Side-chain changes in a minibinder against the pilin PilA

A tyrosine keeps company with leucines and a methionine on the surface of PilA, a major type IV pilin from Bacteroidota. This partly hydrophobic site also includes several acidic residues, and it is the target of a 74-residue helical minibinder. Every structure and binding effect described here is computed, not measured.

Target sequence: MKRLNILFLIILFMTACQSGDTEQLVTIGNKYSISLPSFLVKASTTLNEDASLQYLHTWKEFYVIVIDESKSEMQKALEDNNLTETYSNDIKGYSDLLLKGFEQSVSISQKSEIKDTLVNNMPARILTINGTAEGINAFYSIAFIQGKERYYQVMAWTLSSKEYEYKDRMNRIMYSFKEL

Starting binder: RFRKTLSLALILEALRDPSLSREEILENSKEILKYNGSTQSEIDEVAEIILEYFKKGGEDMKEITFELTRFFFK

The two are predicted to dock like this:
């Protein structure tokens, strides 16, 4: 007669508890998936006209967007504006360009060092920013991710006062990004 | 989003260029927008923002940067 090991049952029970209801997998067309906190809902209004994903929780003040743009369209944009010598069409050029635009929208008080890393085997540049936009002090977590034919900007933000509460969750969101 | 970002950066550069007349700034801004695929309605709106900035004296760079940024990234 085979006895069930109490240690084996405890491991299974703890695994089941840890697989709880805190996250949801969101898939956008045939392009990408991302794991979001289950308390986020799809935005009923536009947060960003360029975003392909917009999720939020209003009273928690937690927001997530994903912007995706083709590498070929970046090449055309650089050529049309005579900027091919200024920006490379790679993750560095993409992130440098988009960060330049971000600096126009947000009065930055603190910016982390950029972390060059891999997100699911994709080259990525990840940073955090504290700043003020339209009178609101906010904390931003941003990942720029290089896919096969597209670039992605994953951005999550909250109030500056909630940075400590949400920072680790935002980091997990960034690393959950997967191109399909 | 890159085209919006490029358009904003290039228009702001033109606004800061002391060698350009107000007419040149306006025409260069319209050309930048055309090359980046802006509609005629969008071009007209940006032109109105720039003309209003000039009407107010053309010196409050923070204000026009804010107005243009809101236009492109609303």
């Amino acid at each position: 007669m085979k006895r069930l090991n109490i240690l084996f049952l405890i491991i299974l029970f703890m695994t089941a508890c840890q697989s709880g209801d805190t996250e949801q997998l969101v898939t956008i067309g045939n392009k990408y998936s991302i794991s979001l906190p289950s308390f986020l809902v799809k935005a009923s209004t536009t947060l960003n006209e360029d975003a392909s994903l917009q999720y939020l929780h209003t009273w928690k003040e937690f927001y997530v967007i994903v912007i995706d743009e083709s590498k070929s369209e970046m090449q055309k944009a650089l050529e049309d504006n005579n900027l091919t010598e200024t920006y490379s069409n790679d993750i560095k050029g993409y992130s440098d360009l988009l960060l330049k635009g971000f600096e126009q929208s947000v009065s930055i008080s603190q910016k982390s060092e950029i972390k060059d890393t891999l997100v699911n085997n994709m080259p990525a540049r990840i940073l955090t920013i504290n700043g003020t936009a339209e009178g609101i002090n906010a904390f931003y977590s941003i990942a720029f991710i290089q896919g096969k034919e597209r670039y992605y900007q994953v951005m999550a933000w909250t109030l500056s006062s909630k940075e400590y509460e949400y920072k680790d969750r935002m980091n997990r969101i960034m690393y959950s990004f997967k191109e399909l | 989003r890159f085209r919006k970002t490029l358009s904003l950066a290039l228009i702001l550069e033109a606004l800061r260029d002391p060698s350009l007349s107000r007419e040149e700034i306006l025409e260069n801004s319209k050309e930048i927008l055309k090359y980046n695929g802006s509609t005629q309605s969008e071009i007209d709106e940006v032109a109105e923002i720039i003309l209003e900035y000039f009407k107010k004296g053309g010196e409050d760079m923070k204000e026009i940067t804010f107005e243009l940024t809101r236009f492109f990234f609303k």

Each trial makes one mutation in the parent sequence, meaning the best binder so far, and is compared with that parent.

1. R1M changes the binder's first residue, a loop arginine that hydrogen-bonds to target N48, forms a salt bridge with target D50 and rests against target I67 and L98. The mutation is predicted to stabilize binding and is carried forward. Methionine gives up the polar side-chain bonds but lies against target D50 and I67 and keeps a backbone hydrogen bond to target E69, while binder F2 loses touch with target L98. An uncharged side chain may suit this partly hydrophobic spot, although no new contact explains the gain.

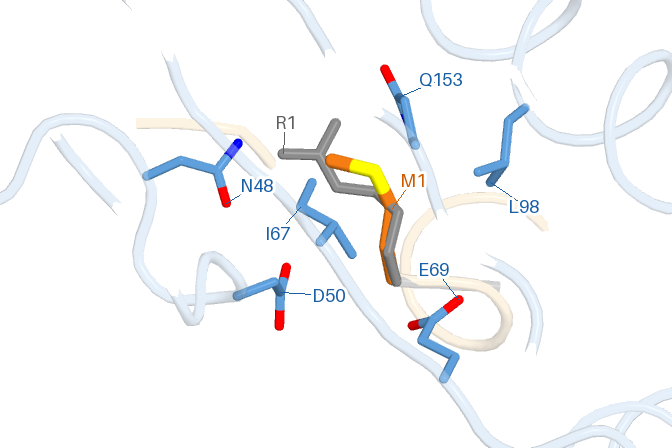
R1M beside target N48, D50, I67, E69 and L98, with the old side chain in gray, the new one in orange and target residues in blue. Throughout, dashed lines are the polar contacts of just the one model drawn; the discussion ignores those that don't recur across predictions.

2. K74R alters the loop at the binder's other end, where lysine only grazes target E49. The mutation is about binding-neutral in the model, so the parent sequence stays. Arginine makes a salt bridge with target E49, but an ion pair at a chain end may be too mobile or solvated to add much.

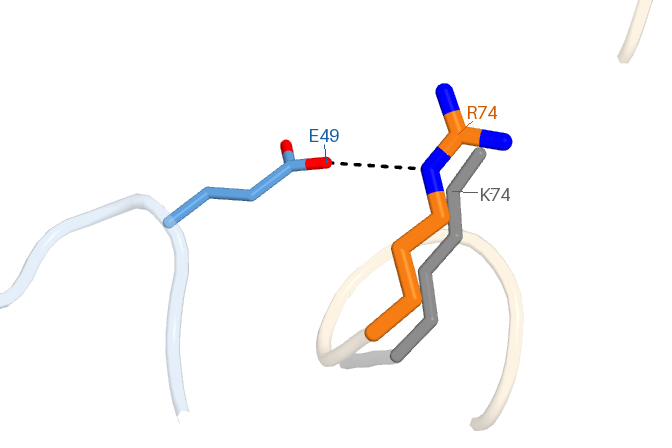
K74R beside target E49.

3. K4A shortens a lysine in binder helix 1 that forms salt bridges with target E49 and D50. The K4A form is predicted to grip the target less tightly and is set aside. Alanine makes no lasting contact, and a new one between binder F2 and target E73 does not compensate. The likely cost is the loss of a positive charge facing an acidic loop.

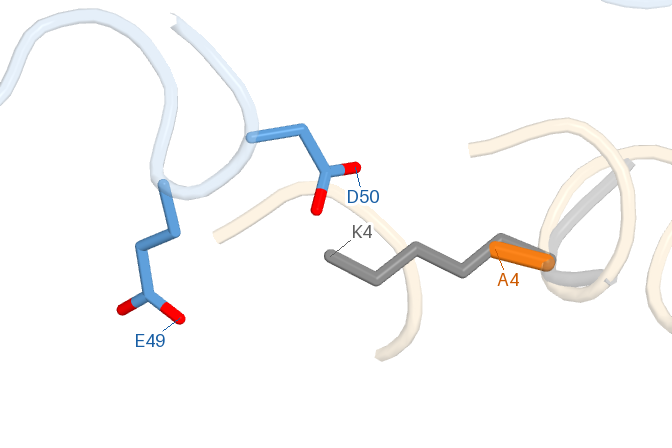
K4A beside target E49 and D50.

4. Y35H replaces a tyrosine in binder helix 2 that brushes target D80 and N81. The computed verdict is roughly neutral for binding, and tyrosine stays. Histidine makes only a glancing contact with target D80, which suggests that neither ring contributes much from this position.

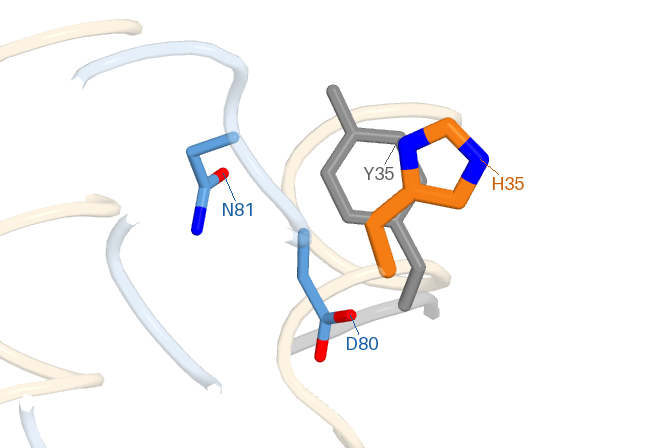
Y35H beside target D80 and N81.

5. L10Y puts an aromatic ring in binder helix 1, where leucine leans on target N81. It is a predicted loss for binding and is not kept. Tyrosine finds no stable contact with the target, perhaps because its long, rigid side chain cannot settle where leucine fits.

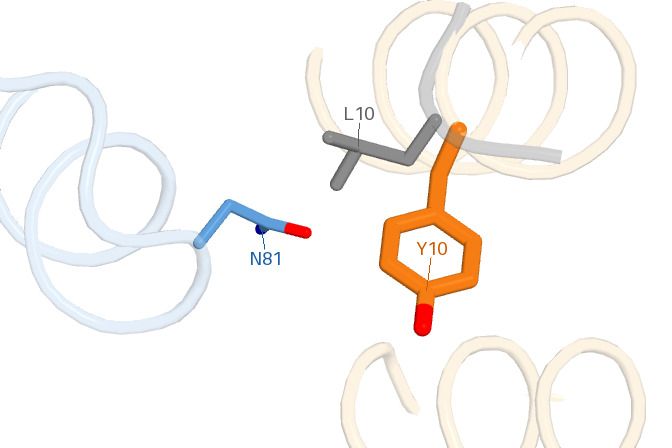
L10Y beside target N81.

6. R3L replaces an arginine in binder helix 1 that lies over target A77 and forms a salt bridge with target D80. This form is expected to hold the target less tightly, so arginine stays. Leucine scarcely reaches target A77 and cannot pair with the aspartate. Both the reach and the charge of arginine probably matter.

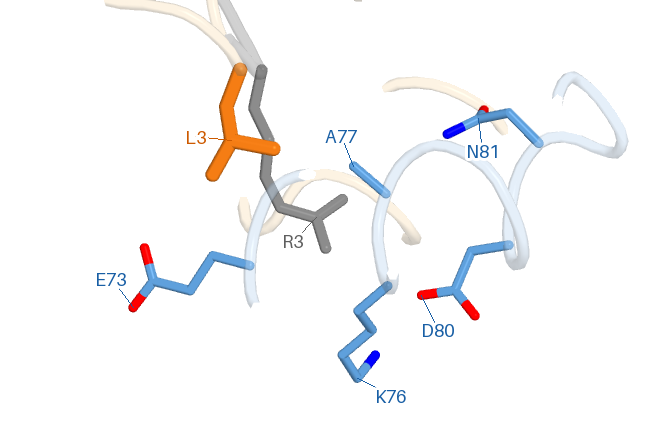
R3L among target E73, K76, A77, D80 and N81.

7. L8F enlarges a leucine in binder helix 1 that touches target Q104. The change is modelled as stabilizing for binding and enters the parent sequence. Phenylalanine spreads across target G101, Q104 and S105. Glycine has no side chain and leaves a shallow hollow on a helix, which a flat ring plausibly covers better than leucine does.

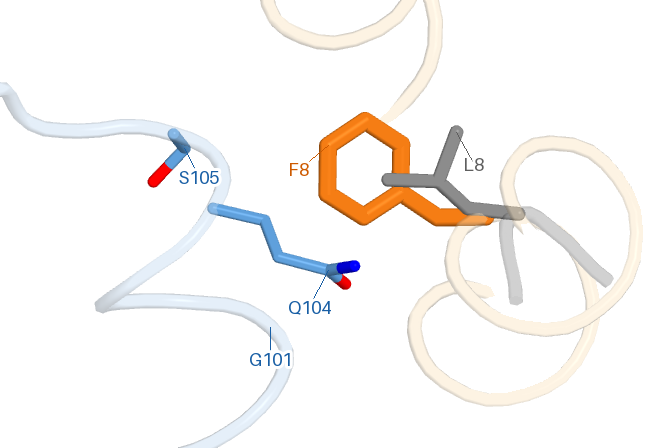
L8F beside target G101, Q104 and S105.

8. A9L extends the next binder residue, an alanine that sits against target K100. It is a predicted gain for binding and is carried forward. Leucine keeps that contact and also reaches target G101. Elsewhere, binder R16 gains a hydrogen bond to target Q104, and binder M1 loses contact with target L98. Fuller coverage of the target helix is a likely reason, though the new hydrogen bond may contribute.

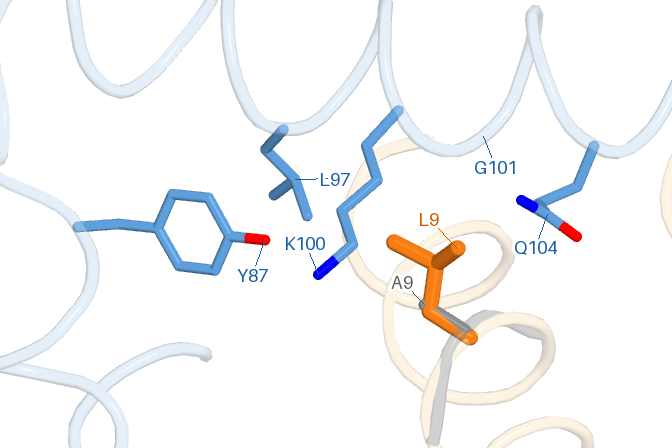
A9L among target Y87, L97, K100, G101 and Q104.

9. F8E puts a carboxylate where the binder's phenylalanine now covers target G101 and Q104. The F8E form has a weaker predicted grip, and the parent sequence keeps phenylalanine. Glutamate touches only target Q104. Binder L9 also reaches that glutamine, but binder R16 loses its hydrogen bond to it. Together with L8F, this suggests that the position favors a broad nonpolar face over the glycine.

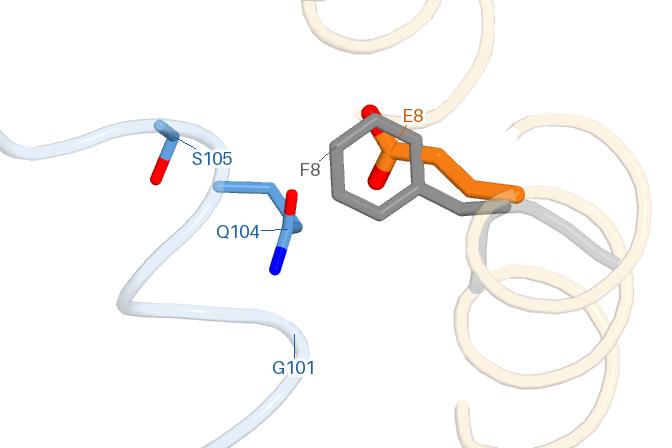
F8E beside target G101, Q104 and S105.

10. R3Y returns to the binder arginine that contacts target A77 and pairs with target D80. The computed verdict is destabilizing for binding, and the mutation is dropped. Tyrosine keeps the contact with target A77 and hydrogen-bonds to the backbone of target E73. Since leucine and tyrosine both forfeit the salt bridge, charge seems to be what they lack.

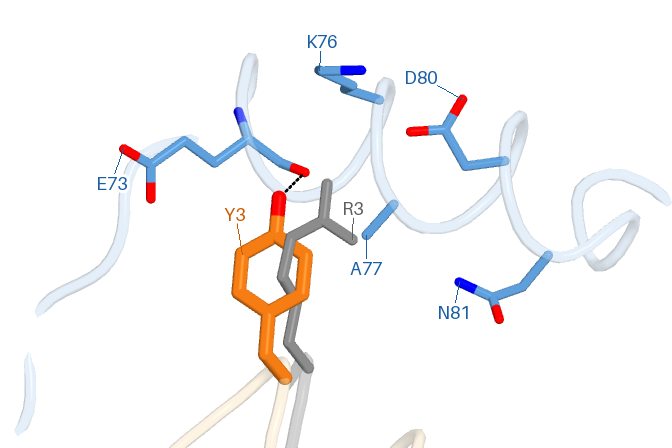
R3Y among target E73, K76, A77, D80 and N81.

11. K74R is tried in the current parent sequence, whose terminal lysine rests against target E49. The mutation is predicted to be essentially binding-neutral and is not adopted. Arginine keeps the contact and adds a salt bridge and a hydrogen bond between the two backbones. These apparently earn little at the chain end, so a richer set of contacts need not mean a better design.

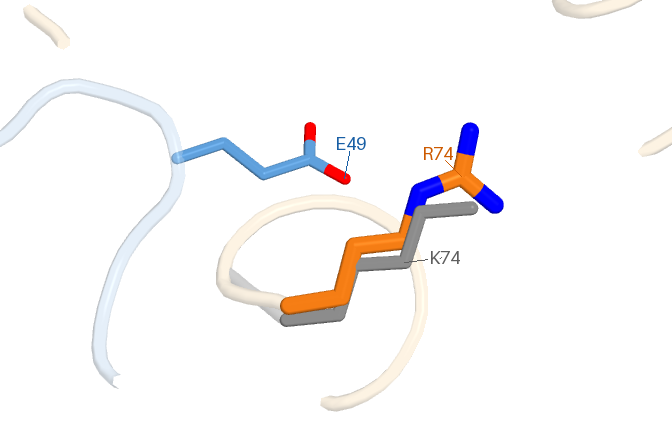
K74R next to target E49.

12. F66R replaces a phenylalanine in binder helix 4 that lies against target E134. This form is expected to grip about as tightly as the parent sequence, which stays. The new arginine only skims target E134, while binder R70 forms a salt bridge with it and binder F2 trades target E69 for L78. The gains and losses may simply cancel.

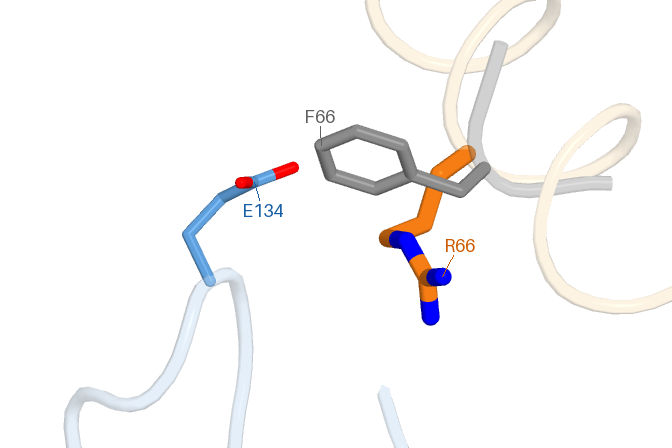
F66R beside target E134.

13. F2V shrinks a residue at the start of binder helix 1, where phenylalanine touches target E69, E73, M74 and A77 and makes a backbone hydrogen bond to E69. The change is predicted to stabilize binding and joins the parent sequence. Valine keeps the hydrogen bond and nestles against target E69, M74, Y94 and L97. Binder M1 regains target L98, binder R3 adds a salt bridge with target E73, and binder L6 meets target N81. The smaller side chain may let this whole stretch of helix seat more snugly.

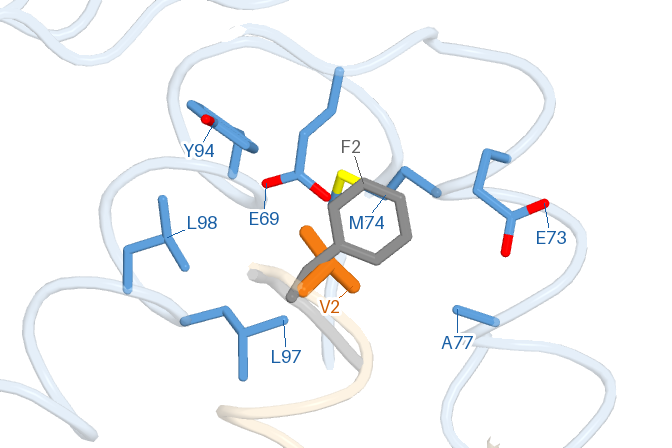
F2V among target E69, E73, M74, A77, Y94, L97 and L98.

14. T69Q lengthens a threonine in binder helix 4 that touches target S105. It is close to binding-neutral in the prediction, so threonine stays. Glutamine makes the same contact, while binder F8 slips off target G101. The extra length appears to offer no advantage.

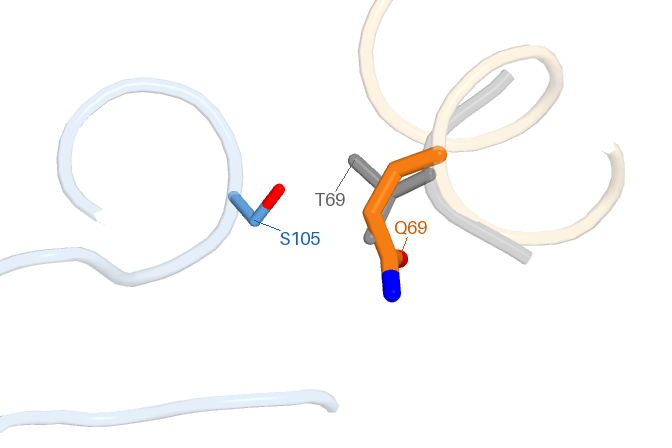
T69Q beside target S105.

15. K74R is made in the parent sequence that carries V2, where the lysine lies against target E49 and their backbones share a hydrogen bond. The modelled grip is about as tight as before, and lysine is retained. Arginine now only brushes target N48 and E49, and binder L6 loses target N81. Its contacts vary from parent to parent while the outcome does not, suggesting that either basic residue will do.

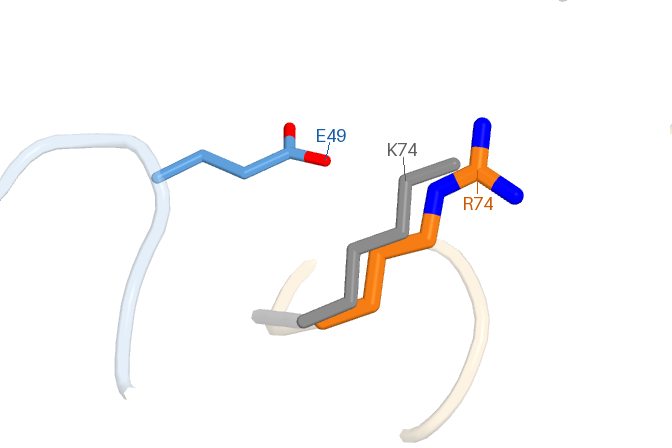
K74R alongside target E49.

The best design carries R1M, F2V, L8F and A9L. It is predicted to bind far better than the starting binder, and its interface is modelled with confidence.

Final binder: MVRKTLSFLLILEALRDPSLSREEILENSKEILKYNGSTQSEIDEVAEIILEYFKKGGEDMKEITFELTRFFFK

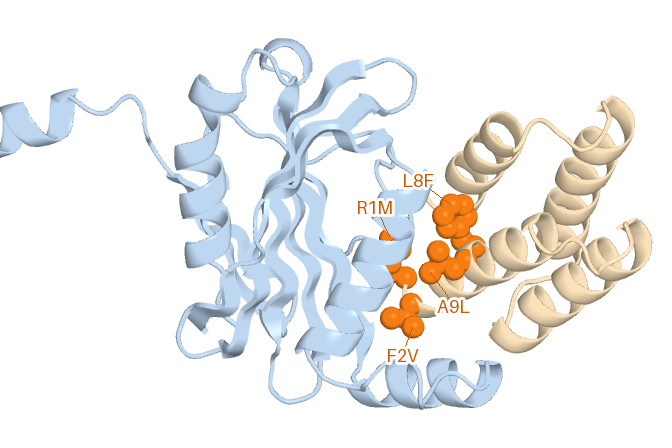
The final complex, with the target in pale blue, the binder in pale orange and the side chains changed by R1M, F2V, L8F and A9L as orange spheres.

Against this target, the predictions favor an interface carried by the binder's first residue and first helix. They prefer methionine at position 1, against target I67 and L98, and compact valine at position 2, against target M74, Y94 and L97, with both making backbone hydrogen bonds to target E69. Positions 3 and 4 do best with long, positive side chains: arginine for target E73 and D80, and lysine for target E49 and D50. Phenylalanine at position 8 and leucine at position 9 supply nonpolar bulk around target G101, and leucine at position 10 fits against target N81 and L83.

The predictions disfavor removing the charge at binder position 3 or 4, placing glutamate at position 8, or using tyrosine at position 10. They are largely indifferent to the mutations tried at positions 35, 66, 69 and 74, even those that add a salt bridge.